Scientist: What is the target?

Colleague: An Rrf2 family transcriptional regulator, possibly just one domain of it. The site spans helices and loops, mixing charged side chains with leucines and a phenylalanine. All structures and binding outcomes here are computed, not measured.

Scientist: The target sequence is MLSQKTRYAIRALQHLADRYRQGPVPLNEIATRQNIPSKFLTVILSELSREGLVATQRGRDGGYWLALAPVDISYGDIVRLTRGSLALTPCASRFAHESCTNCLPESECRLHRVMLRVRDETAKVLDSISLAEPFAAMDEA

The starting minibinder is QRERERERERERENRRLYRELQRRLDRLSRKFRDPDYARKAARSRLIRDALEDGPSDREYYRYLGRRIDRFAREVQ

The two are predicted to dock like this:
């Protein structure tokens, strides 16, 4: 399941993508419009800024904006930054690969092979959709 | 037999494409010399992570190639 952090990060980034190149977006606009607790949103935006997806400016006219164009940020990118690999199990992850407790060797584990396929199909979907994708185009999929 | 041979050929081609995308990202990474280094490094990381955390197939690699093409135009 996607974490609450990842879900909120996606909604915040969708909001910033809709406002791309329209100036800094205030925190309270994002929090209100996307129904995200302000304290949690601050933590999320700070992390996204450290990872280079979001820029920020202090002051009366400050706020947040995307540091990369929406077309250059896929949903897979966001999930990987906030949750880690798209894999459902640690053994199918290249980032944070872990063998499970009492796991079979990977060469002998059919579950591992199945989970690699799930990761790959998830990537095909999530990596092919960017923040530039409009609402109406998704209804056609 | 023929099907297995064609499958092995596709796998070799996909590995070659994978290595080529890695080399393209490596070359772009060596060109980061300006104040936007963090932003360009983040973009490079996103593409590289997708390359490592996704399928080995032609369609997916074509998609990643397009992302790299866009990135390359902006690095210059």
């Amino acid at each position: 399941m996607l974490s609450q952090k990842t879900r909120y990060a996606i909604r915040a980034l969708q909001h910033l993508a809709d406002r791309y190149r329209q100036g800094p977006v205030p925190l309270n606009e994002i929090a209100t419009r996307q129904n995200i607790p302000s304290k949690f949103l601050t933590v999320i935006l700070s992390e996204l800024s450290r990872e280079g997806l979001v820029a920020t400016q202090r002051g009366r006219d400050g706020g947040y904006w995307l540091a990369l164009a929406p077309v250059d940020i896929s949903y897979g990118d966001i999930v990987r930054l906030t949750r880690g690999s798209l894999a459902l199990t640690p053994c199918a992850s290249r980032f944070a690969h872990e063998s499970c407790t009492n796991c079979l060797p990977e060469s002998e584990c059919r579950l591992h092979r199945v989970m690699l396929r799930v990761r790959d199909e998830t990537a095909k979907v999530l990596d092919s959709i960017s923040l530039a994708e409009p609402f109406a185009a998704m209804d056609e999929a | 037999q023929r099907e297995r041979e064609r499958e092995r050929e596709r796998e070799r081609e996909n590995r070659r494409l994978y290595r080529e995308l890695q080399r393209r990202l490596d070359r772009l990474s060596r060109k980061f010399r300006d104040p936007d280094y963090a932003r360009k490094a983040a973009r490079s990381r996103l593409i590289r992570d997708a390359l490592e955390d996704g399928p080995s197939d032609r369609e997916y690699y074509r998609y990643l190639g397009r992302r790299i093409d866009r990135f390359a135009r902006e690095v210059q």

Each step mutates the template, meaning the best binder so far. What does R45I/R70N do?

Colleague: It is predicted to bind worse. It removes positive charges from the binder's second and third helices, but neither this variant nor the start has a reliable pose, so contacts cannot say why.

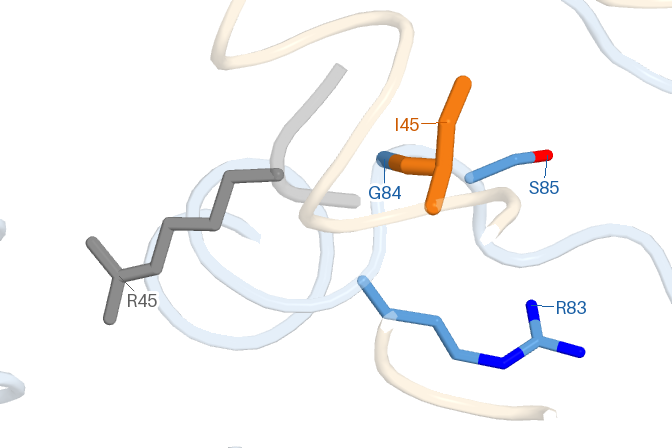
R45I near target R83, G84 and S85, with the old binder overlaid on the new pose; old side chain gray, new orange, target residues blue. Here and below, any dashes link polar atoms that lie close in one sampled model; some don't hold up in repeat predictions, and the text doesn't count them.

Scientist: And L46D?

Colleague: Predicted binding is worse. A hydrophobic side chain in the second helix becomes an acid, with the pose still unsettled.

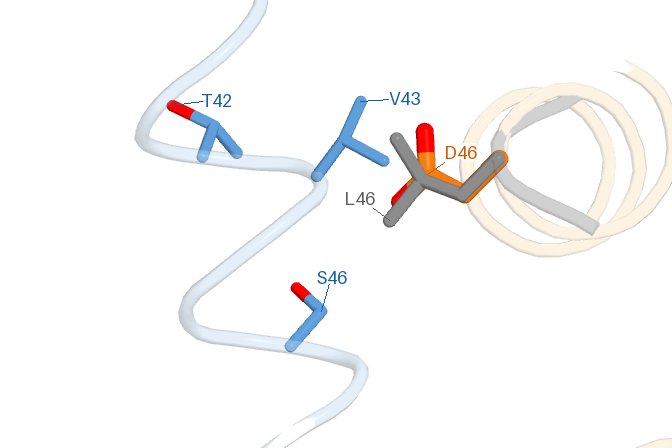
L46D near target T42, V43 and S46, with the old binder overlaid on the new pose.

Scientist: What about D57V?

Colleague: This too is predicted to bind worse. The loop after the second helix loses a charge, and no dependable pose emerges.

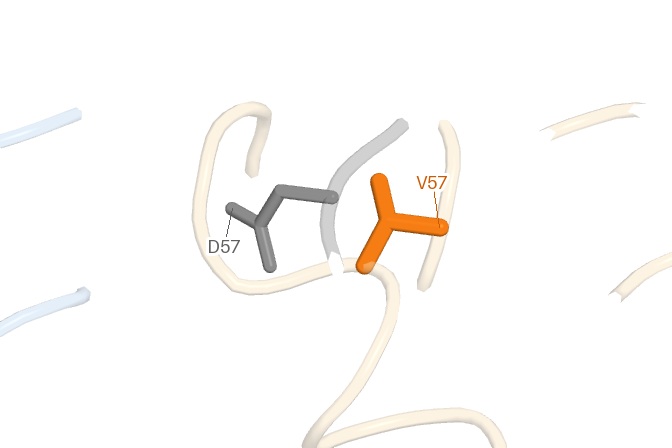
D57V, with the old binder overlaid on the new pose and no target residue close enough to draw.

Scientist: How does D49Q/P55L fare?

Colleague: Worse, by prediction. It neutralizes a second-helix acid and removes a loop proline, but the placement remains too uncertain to interpret.

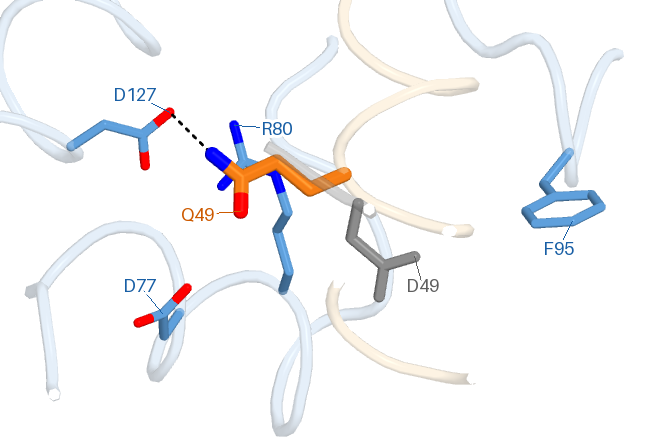
D49Q with target D77, R80, F95 and D127.

Scientist: And D34P?

Colleague: It is predicted to bind far better and becomes the template. The binder now has a credible pose, although P34 makes no consistent contact with the target. Proline may stiffen the loop before the second helix, helping to position it.

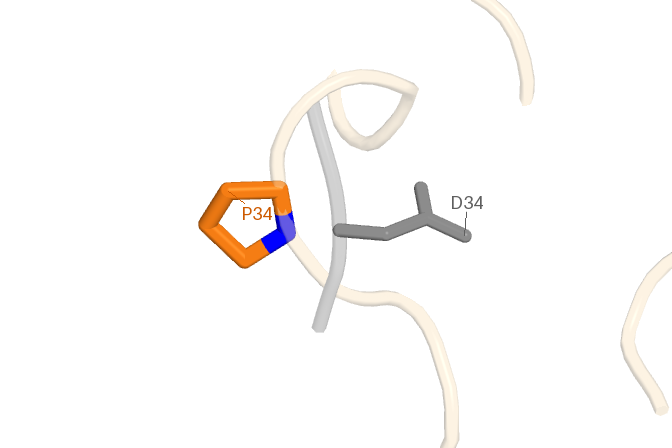
D34P, with no target residue close enough to draw.

Scientist: From that template, what does G54E do?

Colleague: It is predicted to bind worse. The loop glycine only grazes target R94, R119, D120 and A123. Glutamate forms a salt bridge with R94, and binder D53 and S56 gain hydrogen bonds to target R119 and D120, respectively. However, D53 loses its backbone hydrogen bond to target R80 and its hold on S85, which may outweigh those gains.

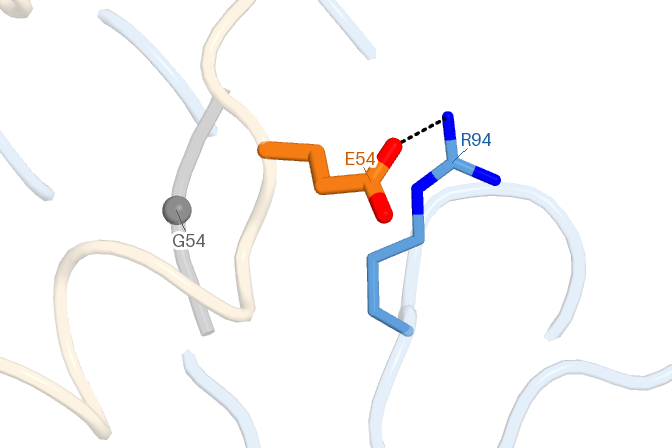
G54E beside target R94, with the old binder overlaid on the new pose.

Scientist: What about G54V?

Colleague: The prediction is again worse binding. Valine makes only glancing contacts, while binder D53 loses its backbone bond to target R80, its packing on S85 and its salt bridge with R119.

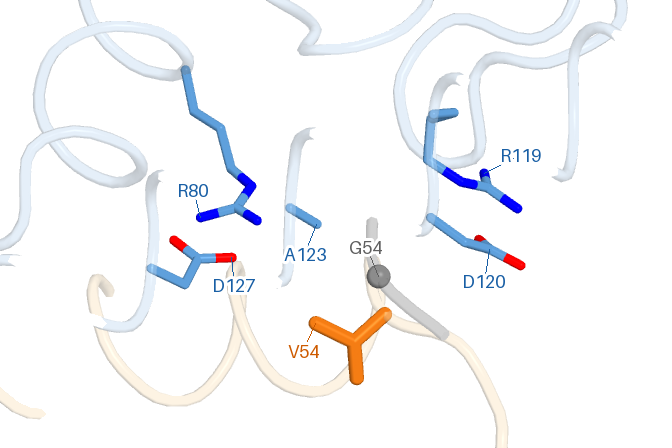
G54V with target R80, R119, D120, A123 and D127.

Scientist: And R39D/D57Y?

Colleague: That pair is predicted to bind far worse. In the template, binder R39 rests against target A67, and binder D57 forms a salt bridge with target K124. With both replaced, the pose becomes unreliable, and neither mutation can be blamed alone.

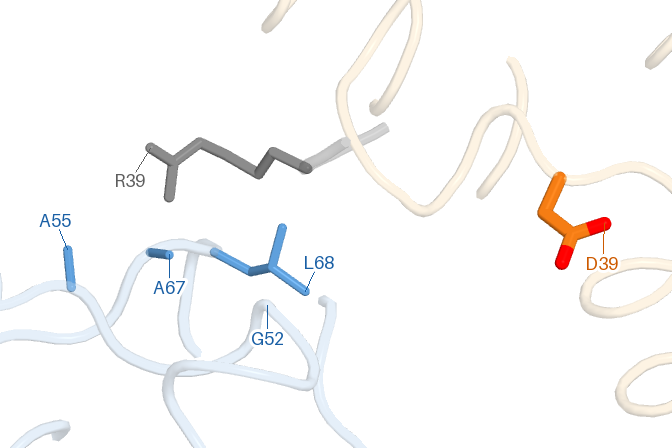
R39D near target G52, A55, A67 and L68, with the variant overlaid on the earlier pose.

Scientist: How does G54K compare?

Colleague: It is predicted to bind worse. Lysine lies against target R94 and brings the same new D53 and S56 hydrogen bonds as glutamate. But binder D53 loses its backbone bond and packing with target R80, and binder R39 leaves target A67. Acidic, hydrophobic and basic replacements all break that backbone bond, suggesting the loop needs glycine's small size or flexibility.

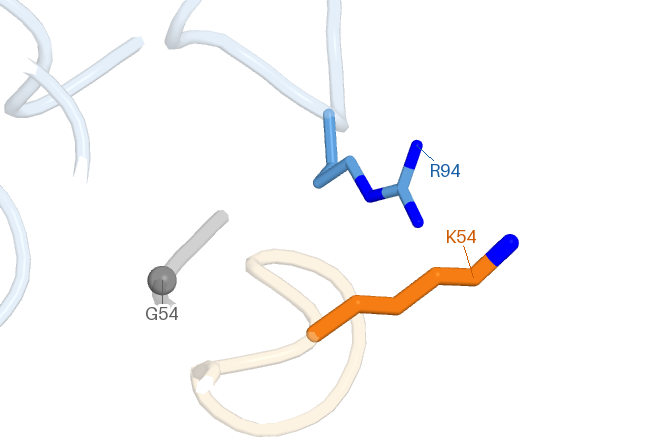
G54K beside target R94, with the old binder overlaid on the new pose.

Scientist: What happens with R43A?

Colleague: Predicted binding is about the same, so the template stays. Arginine in the second helix packs against target L68 and D72, forming a salt bridge with the latter. Alanine keeps only the L68 contact, while binder R45 gains a hydrogen bond to the backbone of target E51, perhaps compensating.

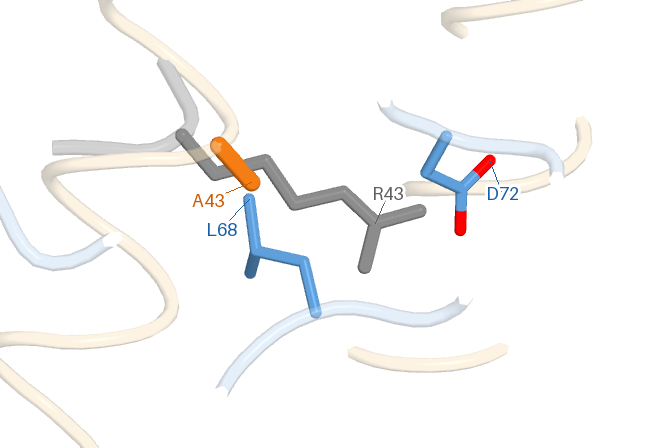
R43A with target L68 and D72.

Scientist: And A42K?

Colleague: It is predicted to bind about as well, and is not kept. Alanine just brushes target E51 and G52, whereas lysine lies along E51 and hydrogen-bonds to the backbone of target R50. Binder R39 and L46 lose their packing on target A67 and L53, so the changes may cancel.

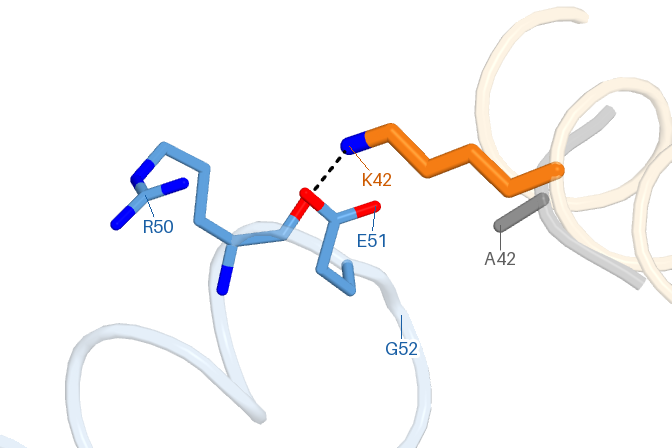
A42K with target R50, E51 and G52.

Scientist: What does I68V/F71L do?

Colleague: It is predicted to bind better, and both mutations enter the template. Neither third-helix position touches the target consistently, before or after, but binder Y63 gains contact with target S128. The smaller hydrophobic side chains may adjust how the helix sits, though their contributions cannot be separated.

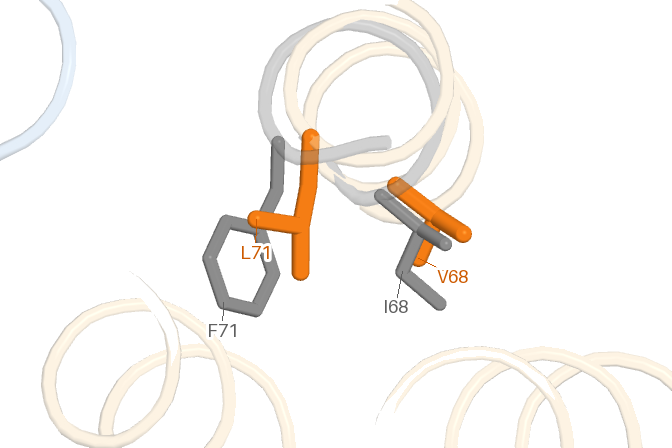
I68V/F71L, with no target residue close enough to draw.

Scientist: How about D53F?

Colleague: Far worse binding is predicted. This loop aspartate forms salt bridges with target R80 and R119, hydrogen-bonds to S85 and the L86 backbone, and packs against F95. Its own backbone also bonds to R80. Phenylalanine offers neither the charge nor the side-chain hydrogen bonds, which probably explains why no reliable pose remains.

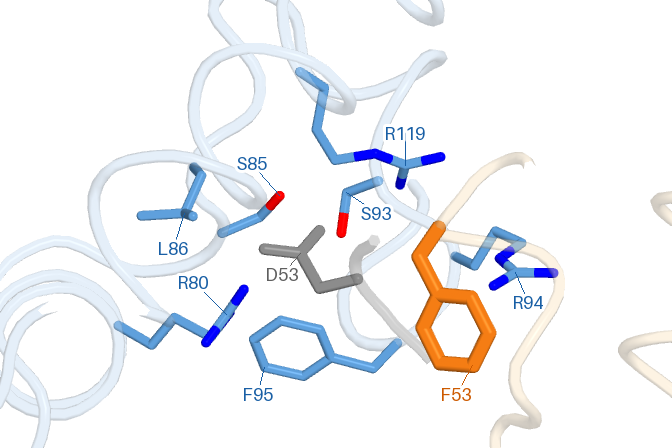
D53F near target R80, S85, L86, F95 and R119, with the variant overlaid on the earlier pose.

Scientist: And P55R?

Colleague: It is predicted to bind far worse. Proline sits against target D120 and K124, and with arginine the pose turns uncertain. As in the earlier pair containing P55L, the loop loses a rigid residue that may help shape it.

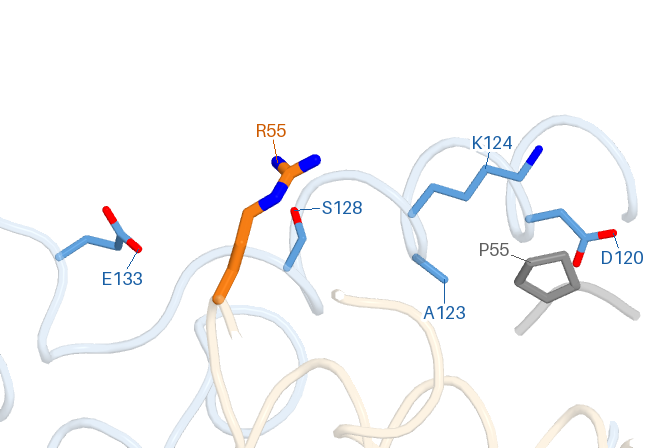
P55R near target D120, A123, K124 and S128, with the variant overlaid on the earlier pose.

Scientist: What about E52V/G54Q?

Colleague: The pair is predicted to bind far worse. Both positions touch the target only lightly, before and after, but binder D53, between them, loses its backbone bond to target R80 and its contacts with S85. That resembles the other G54 replacements, although E52V may contribute.

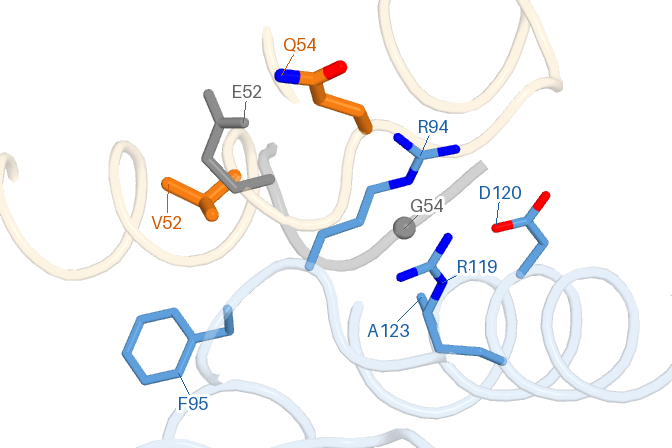
E52V/G54Q with target R94, F95, R119, D120 and A123.

Scientist: What does Y63M give?

Colleague: Better predicted binding, making it the template. Tyrosine in the third helix packs against target D127 and S128 and hydrogen-bonds to the D127 backbone. Methionine keeps only the packing on D127, so the contacts don't explain the gain. A flexible side chain may simply fit more easily.

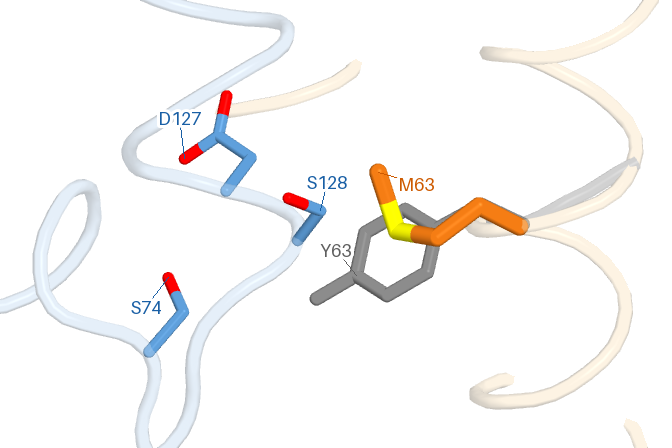
Y63M with target S74, D127 and S128.

Scientist: And L46N?

Colleague: Predicted binding is essentially unchanged, and the template stays. Leucine packs against target L53, D77 and L81. Asparagine keeps only D77, but binder R45 now contacts L81, possibly making up the loss.

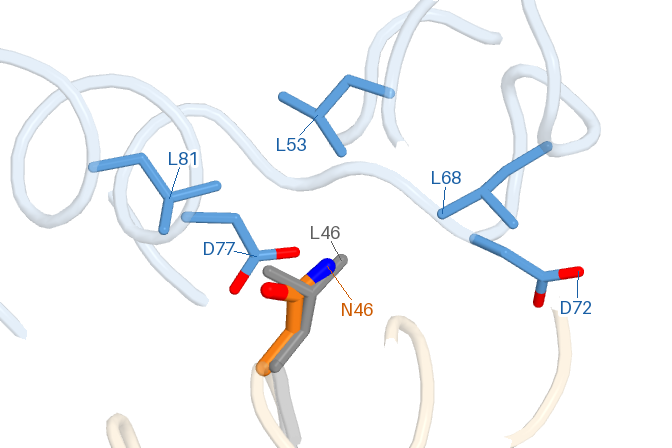
L46N with target L53, L68, D72, D77 and L81.

Scientist: Which design is best overall?

Colleague: The one carrying D34P/Y63M/I68V/F71L, which has a confidently modelled interface and is predicted to bind far better than the start.

Its sequence is QRERERERERERENRRLYRELQRRLDRLSRKFRPPDYARKAARSRLIRDALEDGPSDREYYRMLGRRVDRLAREVQ

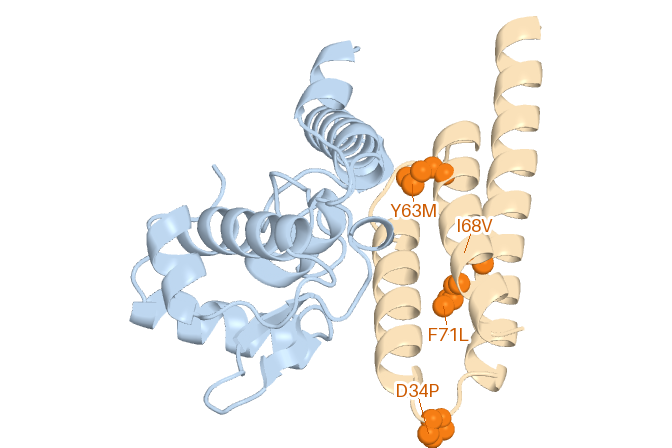
The final complex, with the target pale blue, the binder pale orange and side chains that differ from the start as orange spheres.

Scientist: So what does this target want from a binder?

Colleague: The predictions favor a loop that presents an aspartate at binder position 53 to target R80, R119 and S85. It is followed by glycine at 54, proline at 55 against target D120 and K124, and an acid at 57 paired with K124.

On the flanking helices, binder R43 and R70 form salt bridges with target D72, R45 with target E51, and R67 with target D77. Binder L46 covers target L53 and L81, while binder Y60 and M63 meet target D127. Of these, positions 43 and 46 tolerate alanine and asparagine, respectively. Away from the interface, the predictions favor proline at 34 and the V68/L71 pair.

They argue against an aromatic residue at 53, enlarging G54 or replacing P55. A new salt bridge is a poor trade in these models when it disturbs D53.